Student: The target is a LytTR family transcriptional regulator from Capnocytophaga: MGACKEQWAAFVWAYAQNYHAQQQGFERLSIRTAEGIELIPLASILYLQSDKGYTTFCLESRETILISKVLKVYEALLPASQFIRCHQSYLVNARYVRKYYKEGILELTTGEHIPVAERRRELVQQWLMKSE

The starting nanobody, numbered sequentially along its chain, is: QVQLQESGGGLVQPGGSLRLSCAASGDIRSIDNVGWYRQAPGHQRELVAVKSPQGDTYYTESVKGRFTISRDNARKMVYLQMNSLKPEDTAVYYCNADIDEADDPSGETFDYWGQGTQVTVSS

A model of the two together, with the target as the first chain:
């Protein structure tokens, strides 16, 4: 297969991309709760919202999960390629971002409007432009 | 002008201890969450510990019971006491803090990072 190294590399690359796309739908965050361990698919998370010592997971199903850990912990645990800290109180799943308004607002595909902190606007714009 | 500066890294034998310090300086109104991250060669930077201003703590599983994060708000210092050190703890350690700058009218916090301090645990 020496003469097909470029074809072989393209095949391996396409296989890896398809595998990673499927794996993103199965990636899960494990959260210990009083009732046990809750497994939250990353794809189901719209955004996380901070409220004093608590973090609320807002899911695409409109279900919410309240956890007594600060948002900074989840910012570190969730992949930075998928979640963006646009505000001191918000960590947003970029797959659900539909529009960024110049006055510093992210509109999600589900209709939510998430504020972008003034000092984070340039970082958020650069992050979004990476997707071309 | 806000700066974080780590110190206290070095070379230590397995089972040994080190205490990392992080001094925050500049026009600071308040410090919110503080944390320590680490990055080993060839690895992504990982969270090691966080302490909220309310005193709540988080530790990554591999360091629980061995590492202790603490803070001195009056001196604007953050610490990481590292006991029972293992070769796998070898990394550059970074101080991180969410800081509300003095005279920032927005009232927003922003995360600041130190330059890192090397911790090496000999194998």
């Amino acid at each position: 297969m020496g003469a097909c190294k470029e074809q072989w590399a393209a095949f391996v690359w396409a296989y890896a991309q398809n595998y990673h796309a499927q794996q993103q739908g199965f990636e899960r965050l494990s959260i210990r709760t009083a009732e046990g361990i809750e497994l939250i698919p990353l794809a189901s998370i719209l955004y996380l919202q901070s409220d004093k010592g608590y973090t609320t997971f807002c899911l695409e199903s409109r279900e919410t999960i309240l956890i007594s850990k600060v948002l900074k912990v989840y910012e570190a645990l969730l992949p930075a390629s998928q979640f963006i800290r646009c505000h001191q109180s918000y960590l947003v799943n970029a797959r659900y971002v539909r529009k960024y308004y110049k006055e510093g607002i992210l509109e999600l595909t589900t209709g939510e409007h998430i504020p972008v902190a003034e000092r984070r606007r340039e970082l958020v714009q650069q992050w979004l432009m990476k997707s071309e | 002008q806000v700066q974080l500066q780590e110190s206290g890294g070095g070379l230590v034998q397995p089972g040994g201890s080190l205490r990392l310090s992080c001094a925050a300086s500049g026009d600071i109104r308040s410090i919110d969450n503080v944390g320590w991250y680490r990055q080993a060669p060839g690895h992504q930077r990982e969270l090691v510990a966080v302490k909220s201003p309310q005193g709540d703590t988080y530790y990554t599983e591999s360091v629980k019971g061995r590492f202790t994060i603490s803070r001195d708000n009056a001196r604007k210092m953050v610490y990481l006491q590292m006991n029972s050190l293992k070769p796998e703890d070898t990394a550059v350690y970074y101080c991180n803090a969410d800081i509300d700058e003095a005279d920032d009218p927005s009232g927003e916090t922003f995360d600041y990072w130190g330059q890192g301090t090397q911790v090496t645990v000999s194998s």

All structures and outcomes here are computed, so better and worse reflect predictions about the interface, not measured affinities.

What does F110P do in the binder's CDR3?

Tutor: It ranks worse than the starting design, which remains the incumbent. F110 lies against the target's R119, R120 and L123, whereas the smaller proline reaches only R119. The pose shifts, and binder N33 loses touch with target K72. The aromatic ring seems to help support this arrangement.

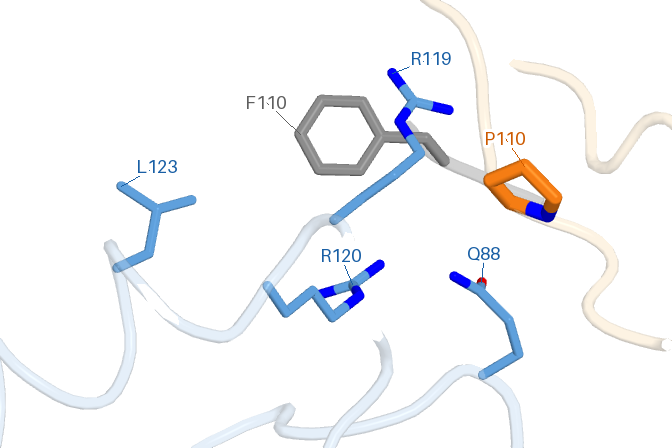
F110P near target Q88, R119, R120 and L123, with the old side chain gray, the new one orange and target residues blue. Throughout, dashed lines are the polar contacts of just the one model drawn; a bond that most other predictions lack is treated as absent in the text.

Student: What about N33D in CDR1?

Tutor: Predicted binding is reduced. N33 rests against target V70 and K72, but the aspartate sits by target R119 and R120 in a different pose, forming a salt bridge with R120. The added negative charge may draw the loop toward those arginines.

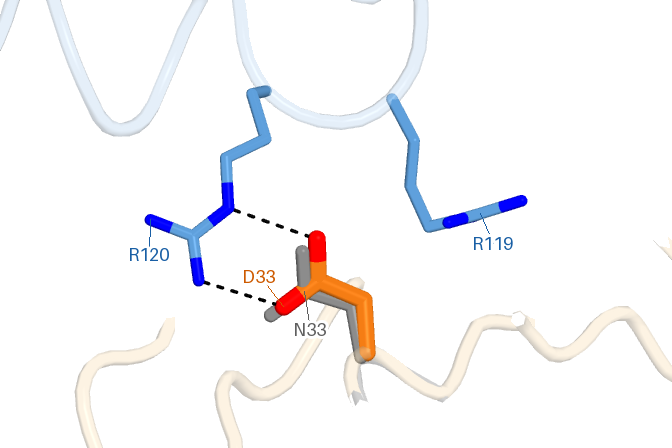
N33D with target R119 and R120, the old binder laid onto the new pose.

Student: And V50I, Q54E, G55S and D100P together?

Tutor: This variant ranks better and becomes the incumbent. In CDR2, I50 keeps valine's contacts with target K72 and V73, while E54 only grazes target K52 and Y54. Where glycine had no stable contact, S55 hydrogen-bonds to the backbone of target G53 and leans on K69. Position 100 in CDR3 has no lasting contact before or after.

The pose shifts, giving binder D56 a backbone-to-backbone hydrogen bond with target S68 and bringing binder Y58 against target L77, although binder E101 loses its salt bridge to target R119. A closer fit of CDR2 plausibly explains the gain, but this variant alone cannot single out one substitution.

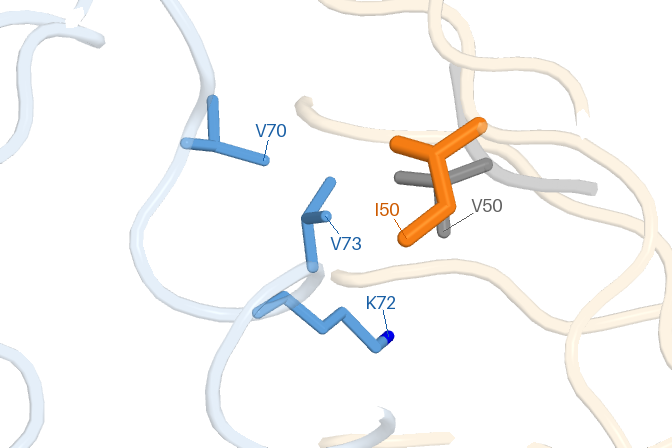
V50I with target V70, K72 and V73.

Student: How does S52P fare in CDR2?

Tutor: Predicted binding is essentially unchanged, so the incumbent keeps S52. Proline presses against target V70, which serine only brushes, and binder E101 regains its salt bridge. However, binder S55 loses its hydrogen bond to target G53, so gains and losses may cancel.

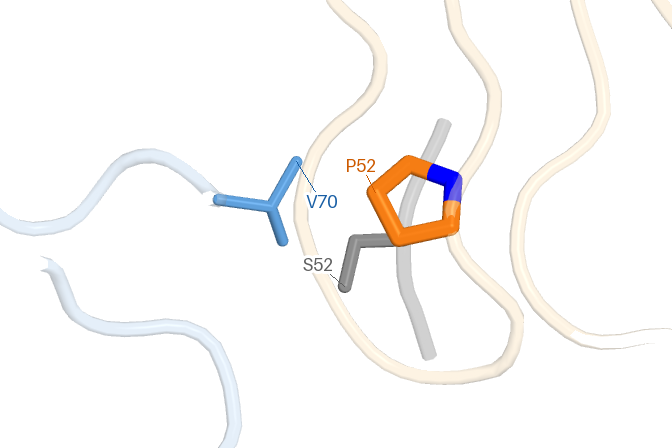
S52P beside target V70.

Student: What happens with S55H?

Tutor: It is predicted to bind worse. Histidine keeps the hydrogen bond to target G53 and touches Y54 and S68 instead of K69. Meanwhile, binder D56 loses target S68, and binder Y58 loses target L77. The bulkier ring may unseat its neighbours.

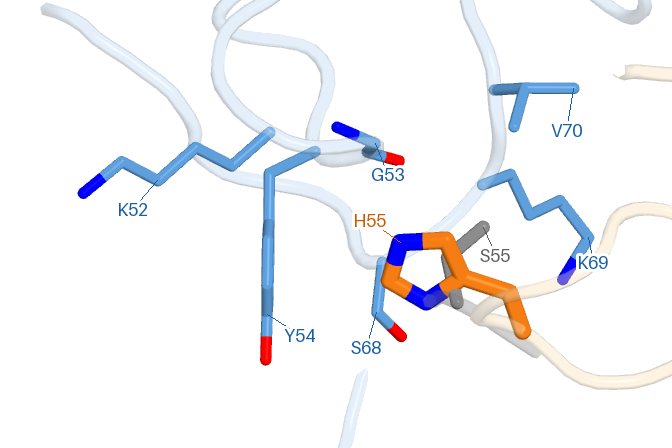
S55H among target K52, G53, Y54, S68, K69 and V70.

Student: And going back to glycine, with S55G?

Tutor: That ranks worse too. Serine's contacts with target G53 and K69 disappear, the pose shifts, and the same contacts of binder D56 and Y58 are lost. This reversion isolates S55 as a contributor to the incumbent, probably because it can hydrogen-bond while taking up little room.

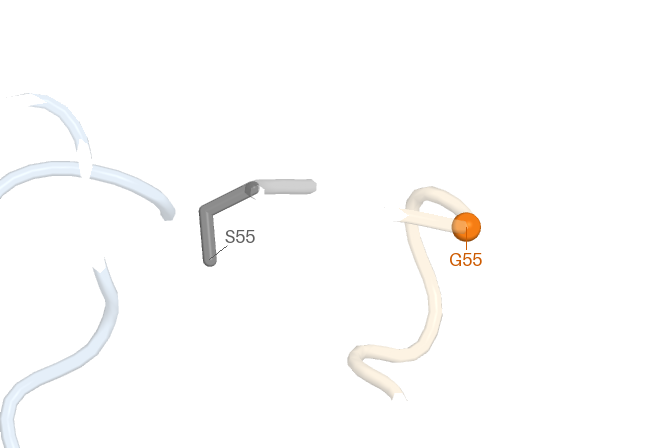
S55G, with the old binder laid onto the new pose and no target residue close enough to draw.

Student: What comes of combining I50V, S55Y, T57S and D98L?

Tutor: Predicted binding is greatly reduced. In the incumbent, I50 meets target K72 and V73, S55 bonds to target G53, T57 skims target K69, and D98 forms a salt bridge with target K72. The variant cannot be placed reliably, so its contacts are unknown. Crowding at position 55 and the lost charge at 98 are both plausible causes.

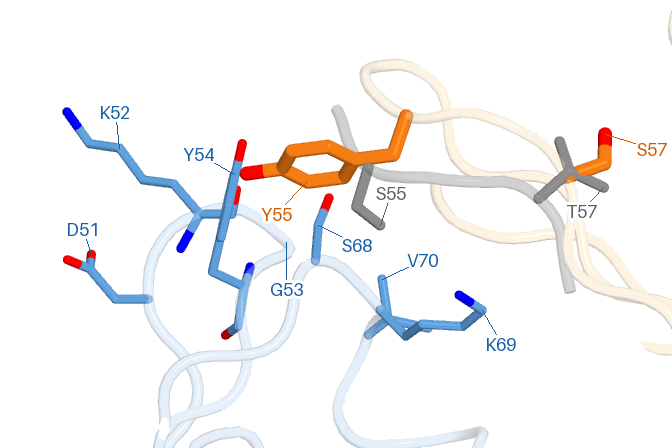
S55Y and T57S laid onto the incumbent's pose, near target G53, Y54, S68 and K69.

Student: How about reversing a CDR2 charge with D56K?

Tutor: The variant ranks far worse. Lysine touches target G53 and Y54 and still hydrogen-bonds to S68, but aspartate's backbone-to-backbone bond with S68 is gone. Binder S55 also loses its hold on target G53. A long, positive side chain may fit poorly on this lysine-rich surface.

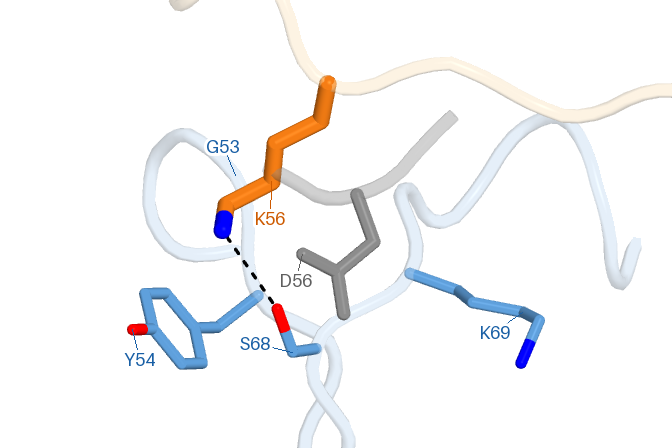
D56K with target G53, Y54, S68 and K69.

Student: What does N33H do?

Tutor: It is predicted to bind much worse. Histidine adds target K72 to asparagine's contact with V70, but the pose shifts and CDR2 loses its hydrogen bonds to the target backbone at G53 and S68. Both replacements at position 33 move the binder, suggesting that a compact, neutral side chain suits this spot.

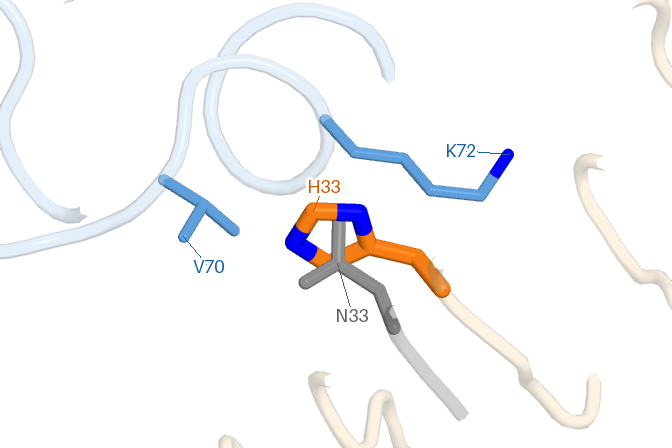
N33H with target V70 and K72.

Student: And D98Q in CDR3?

Tutor: Predicted binding falls sharply. D98 lies against target K72 and pairs with its positive charge, while the glutamine variant has no dependable pose. Glutamine is longer and neutral, so the likely inference is that this salt bridge anchors the binder.

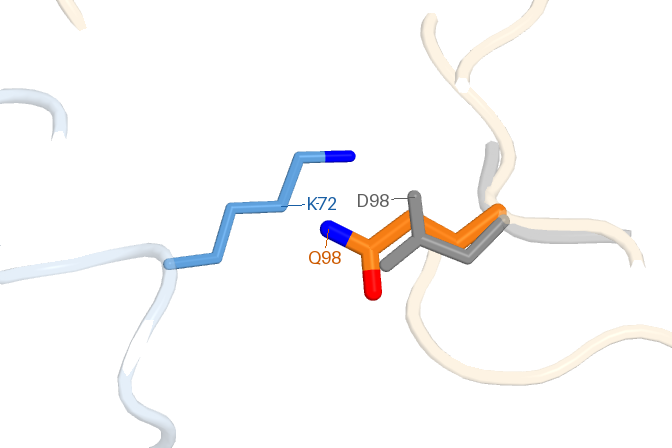
D98Q laid onto the incumbent's pose, beside target K72.

Student: What does F110P do on the current incumbent?

Tutor: Here it ranks better and is carried forward. F110 now touches only target R119, so there may be less to lose than in the starting design. Proline makes no lasting contact, and binder S55 loses some packing against target G53. The contacts do not explain the gain, but the reversal shows how a substitution's effect depends on the surrounding design.

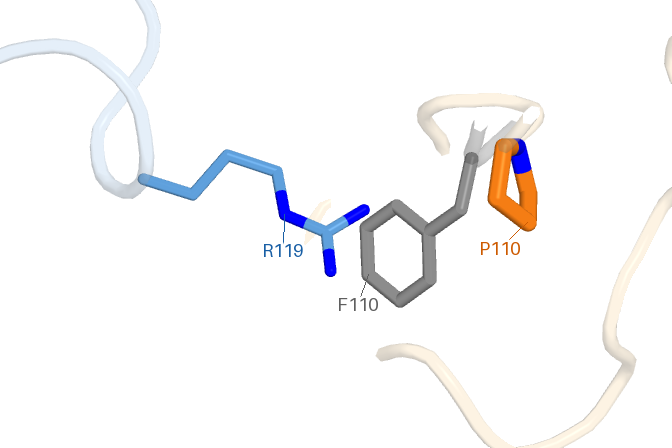
F110P beside target R119.

Student: What about G107T in the same loop?

Tutor: Predicted binding is improved, making this the incumbent. Glycine grazes target Q88, and threonine has no stable target contact. Elsewhere, binder E108 gains contact with target A117, and binder S55 settles against target G53 again. Threonine is less flexible than glycine and may help indirectly by shaping CDR3.

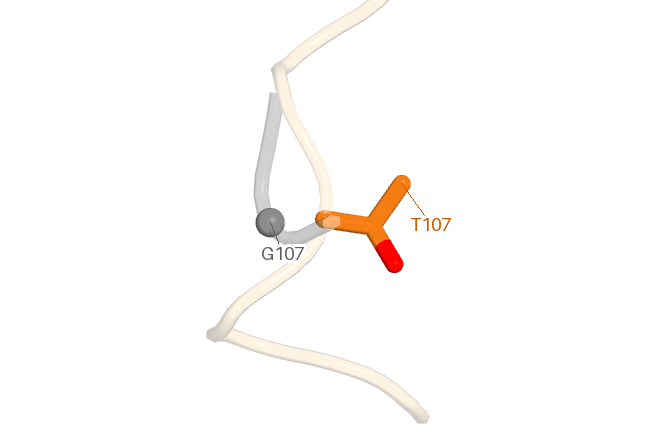
G107T, with no target residue close enough to draw.

Student: How do S52E, S55H, T57S and Y58R fare together?

Tutor: They rank far worse, with no trustworthy pose. Binder S52 and T57 only brush the target, but S55 fits against target G53, S68 and K69, and Y58 spans target K69, V73 and L77. Arginine would put a positive charge on that partly hydrophobic, partly basic patch, and S55H was unfavorable earlier. Their shares of the loss cannot be separated.

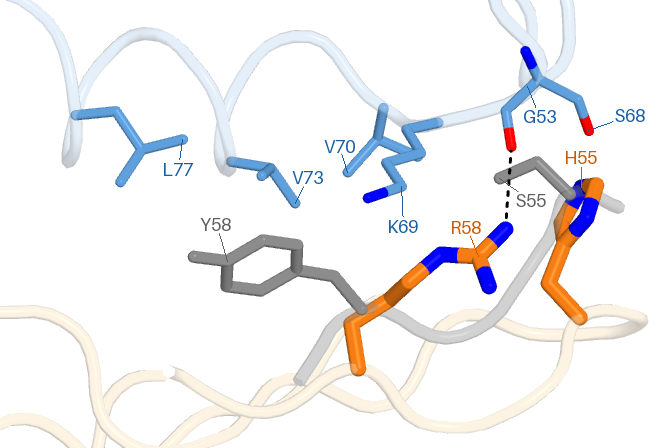
Y58R and S55H with target G53, S68, K69, V70, V73 and L77.

Student: And I50V, S52G, Y58W and E108Y?

Tutor: This variant is predicted to bind much worse. In a shifted pose, V50 loses target V73, G52 lacks serine's faint contact with target V70, and W58 misses target L77. Y108 touches target H87, Q88, A117 and R120, but gives up glutamate's salt bridges to R119 and R120 and its hydrogen bond to the Q88 backbone. Poorer hydrophobic fit and lost charge pairing may both contribute.

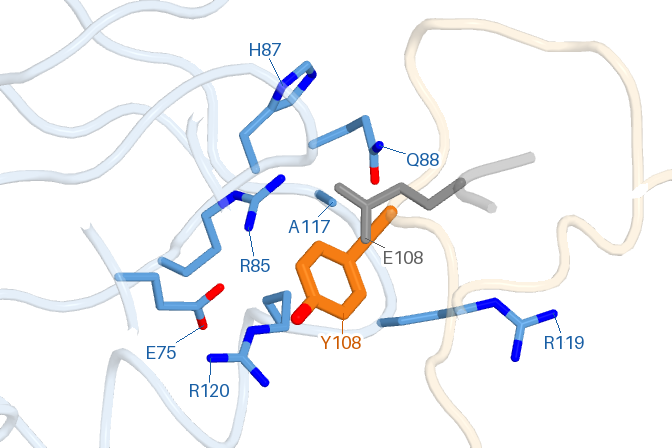
E108Y among target H87, Q88, A117, R119 and R120.

Student: What is the effect of D111T in CDR3?

Tutor: Predicted binding is reduced. D111 forms a second salt bridge to target K72, which neutral threonine scarcely reaches. CDR2 also loses some contact with target S68. That lysine appears to favor having both acidic partners.

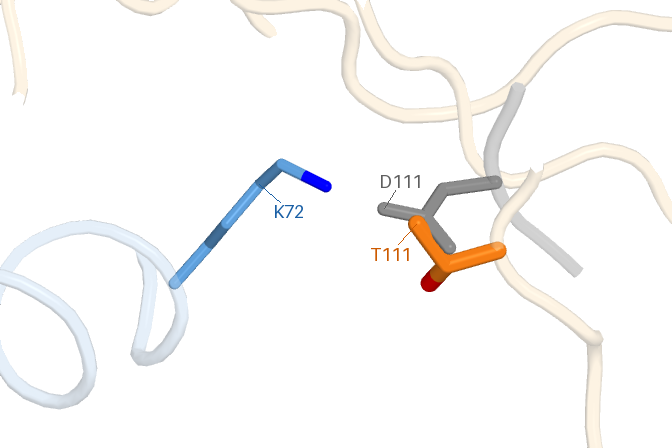
D111T beside target K72.

Student: What about I50V, D56A, Y58V and D111N?

Tutor: The combination ranks far worse, and its placement is too uncertain to describe. It shrinks the side chains that cover target V73 and L77, trims the aspartate beside target S68, and neutralizes a partner of target K72. Any of these could matter, and the incumbent stays.

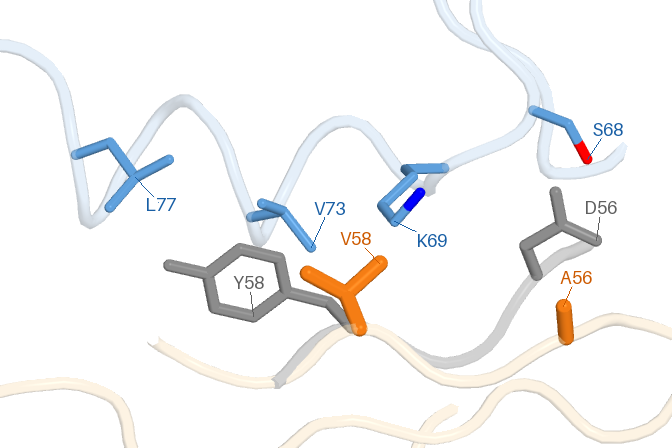
Y58V and D56A laid onto the incumbent's pose, with target S68, K69, V73 and L77.

Student: Which design is best overall?

Tutor: The one carrying V50I, Q54E, G55S, D100P, G107T and F110P ranks far better than the start and has a confidently predicted interface: QVQLQESGGGLVQPGGSLRLSCAASGDIRSIDNVGWYRQAPGHQRELVAIKSPESDTYYTESVKGRFTISRDNARKMVYLQMNSLKPEDTAVYYCNADIPEADDPSTETPDYWGQGTQVTVSS

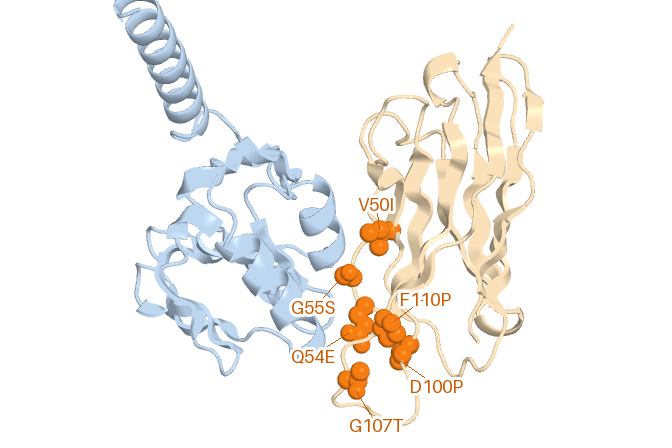
The final complex, with the target pale blue, the binder pale orange and side chains that differ from the start as orange spheres.

Student: So what does this target want from a binder?

Tutor: The predictions favor acidic side chains facing its basic residues. Binder D98 and D111 pair with target K72, supported by a hydrogen bond from binder N96, while binder E108 pairs with target R119 and R120. Hydrophobic and aromatic side chains, the binder's L47, I50 and Y58, cover the target patch of V73, A76 and L77.

They also favor compact polar residues: binder S55 and D56 bonding to target G53 and S68, and binder N33 against target V70. Binder T107 and P110 help without steady contact, though the proline does so only in the later design.

The predictions argue against neutralizing the partners of target K72, placing glycine or a bulky ring at binder position 55, putting lysine at 56, or swapping N33 for aspartate or histidine.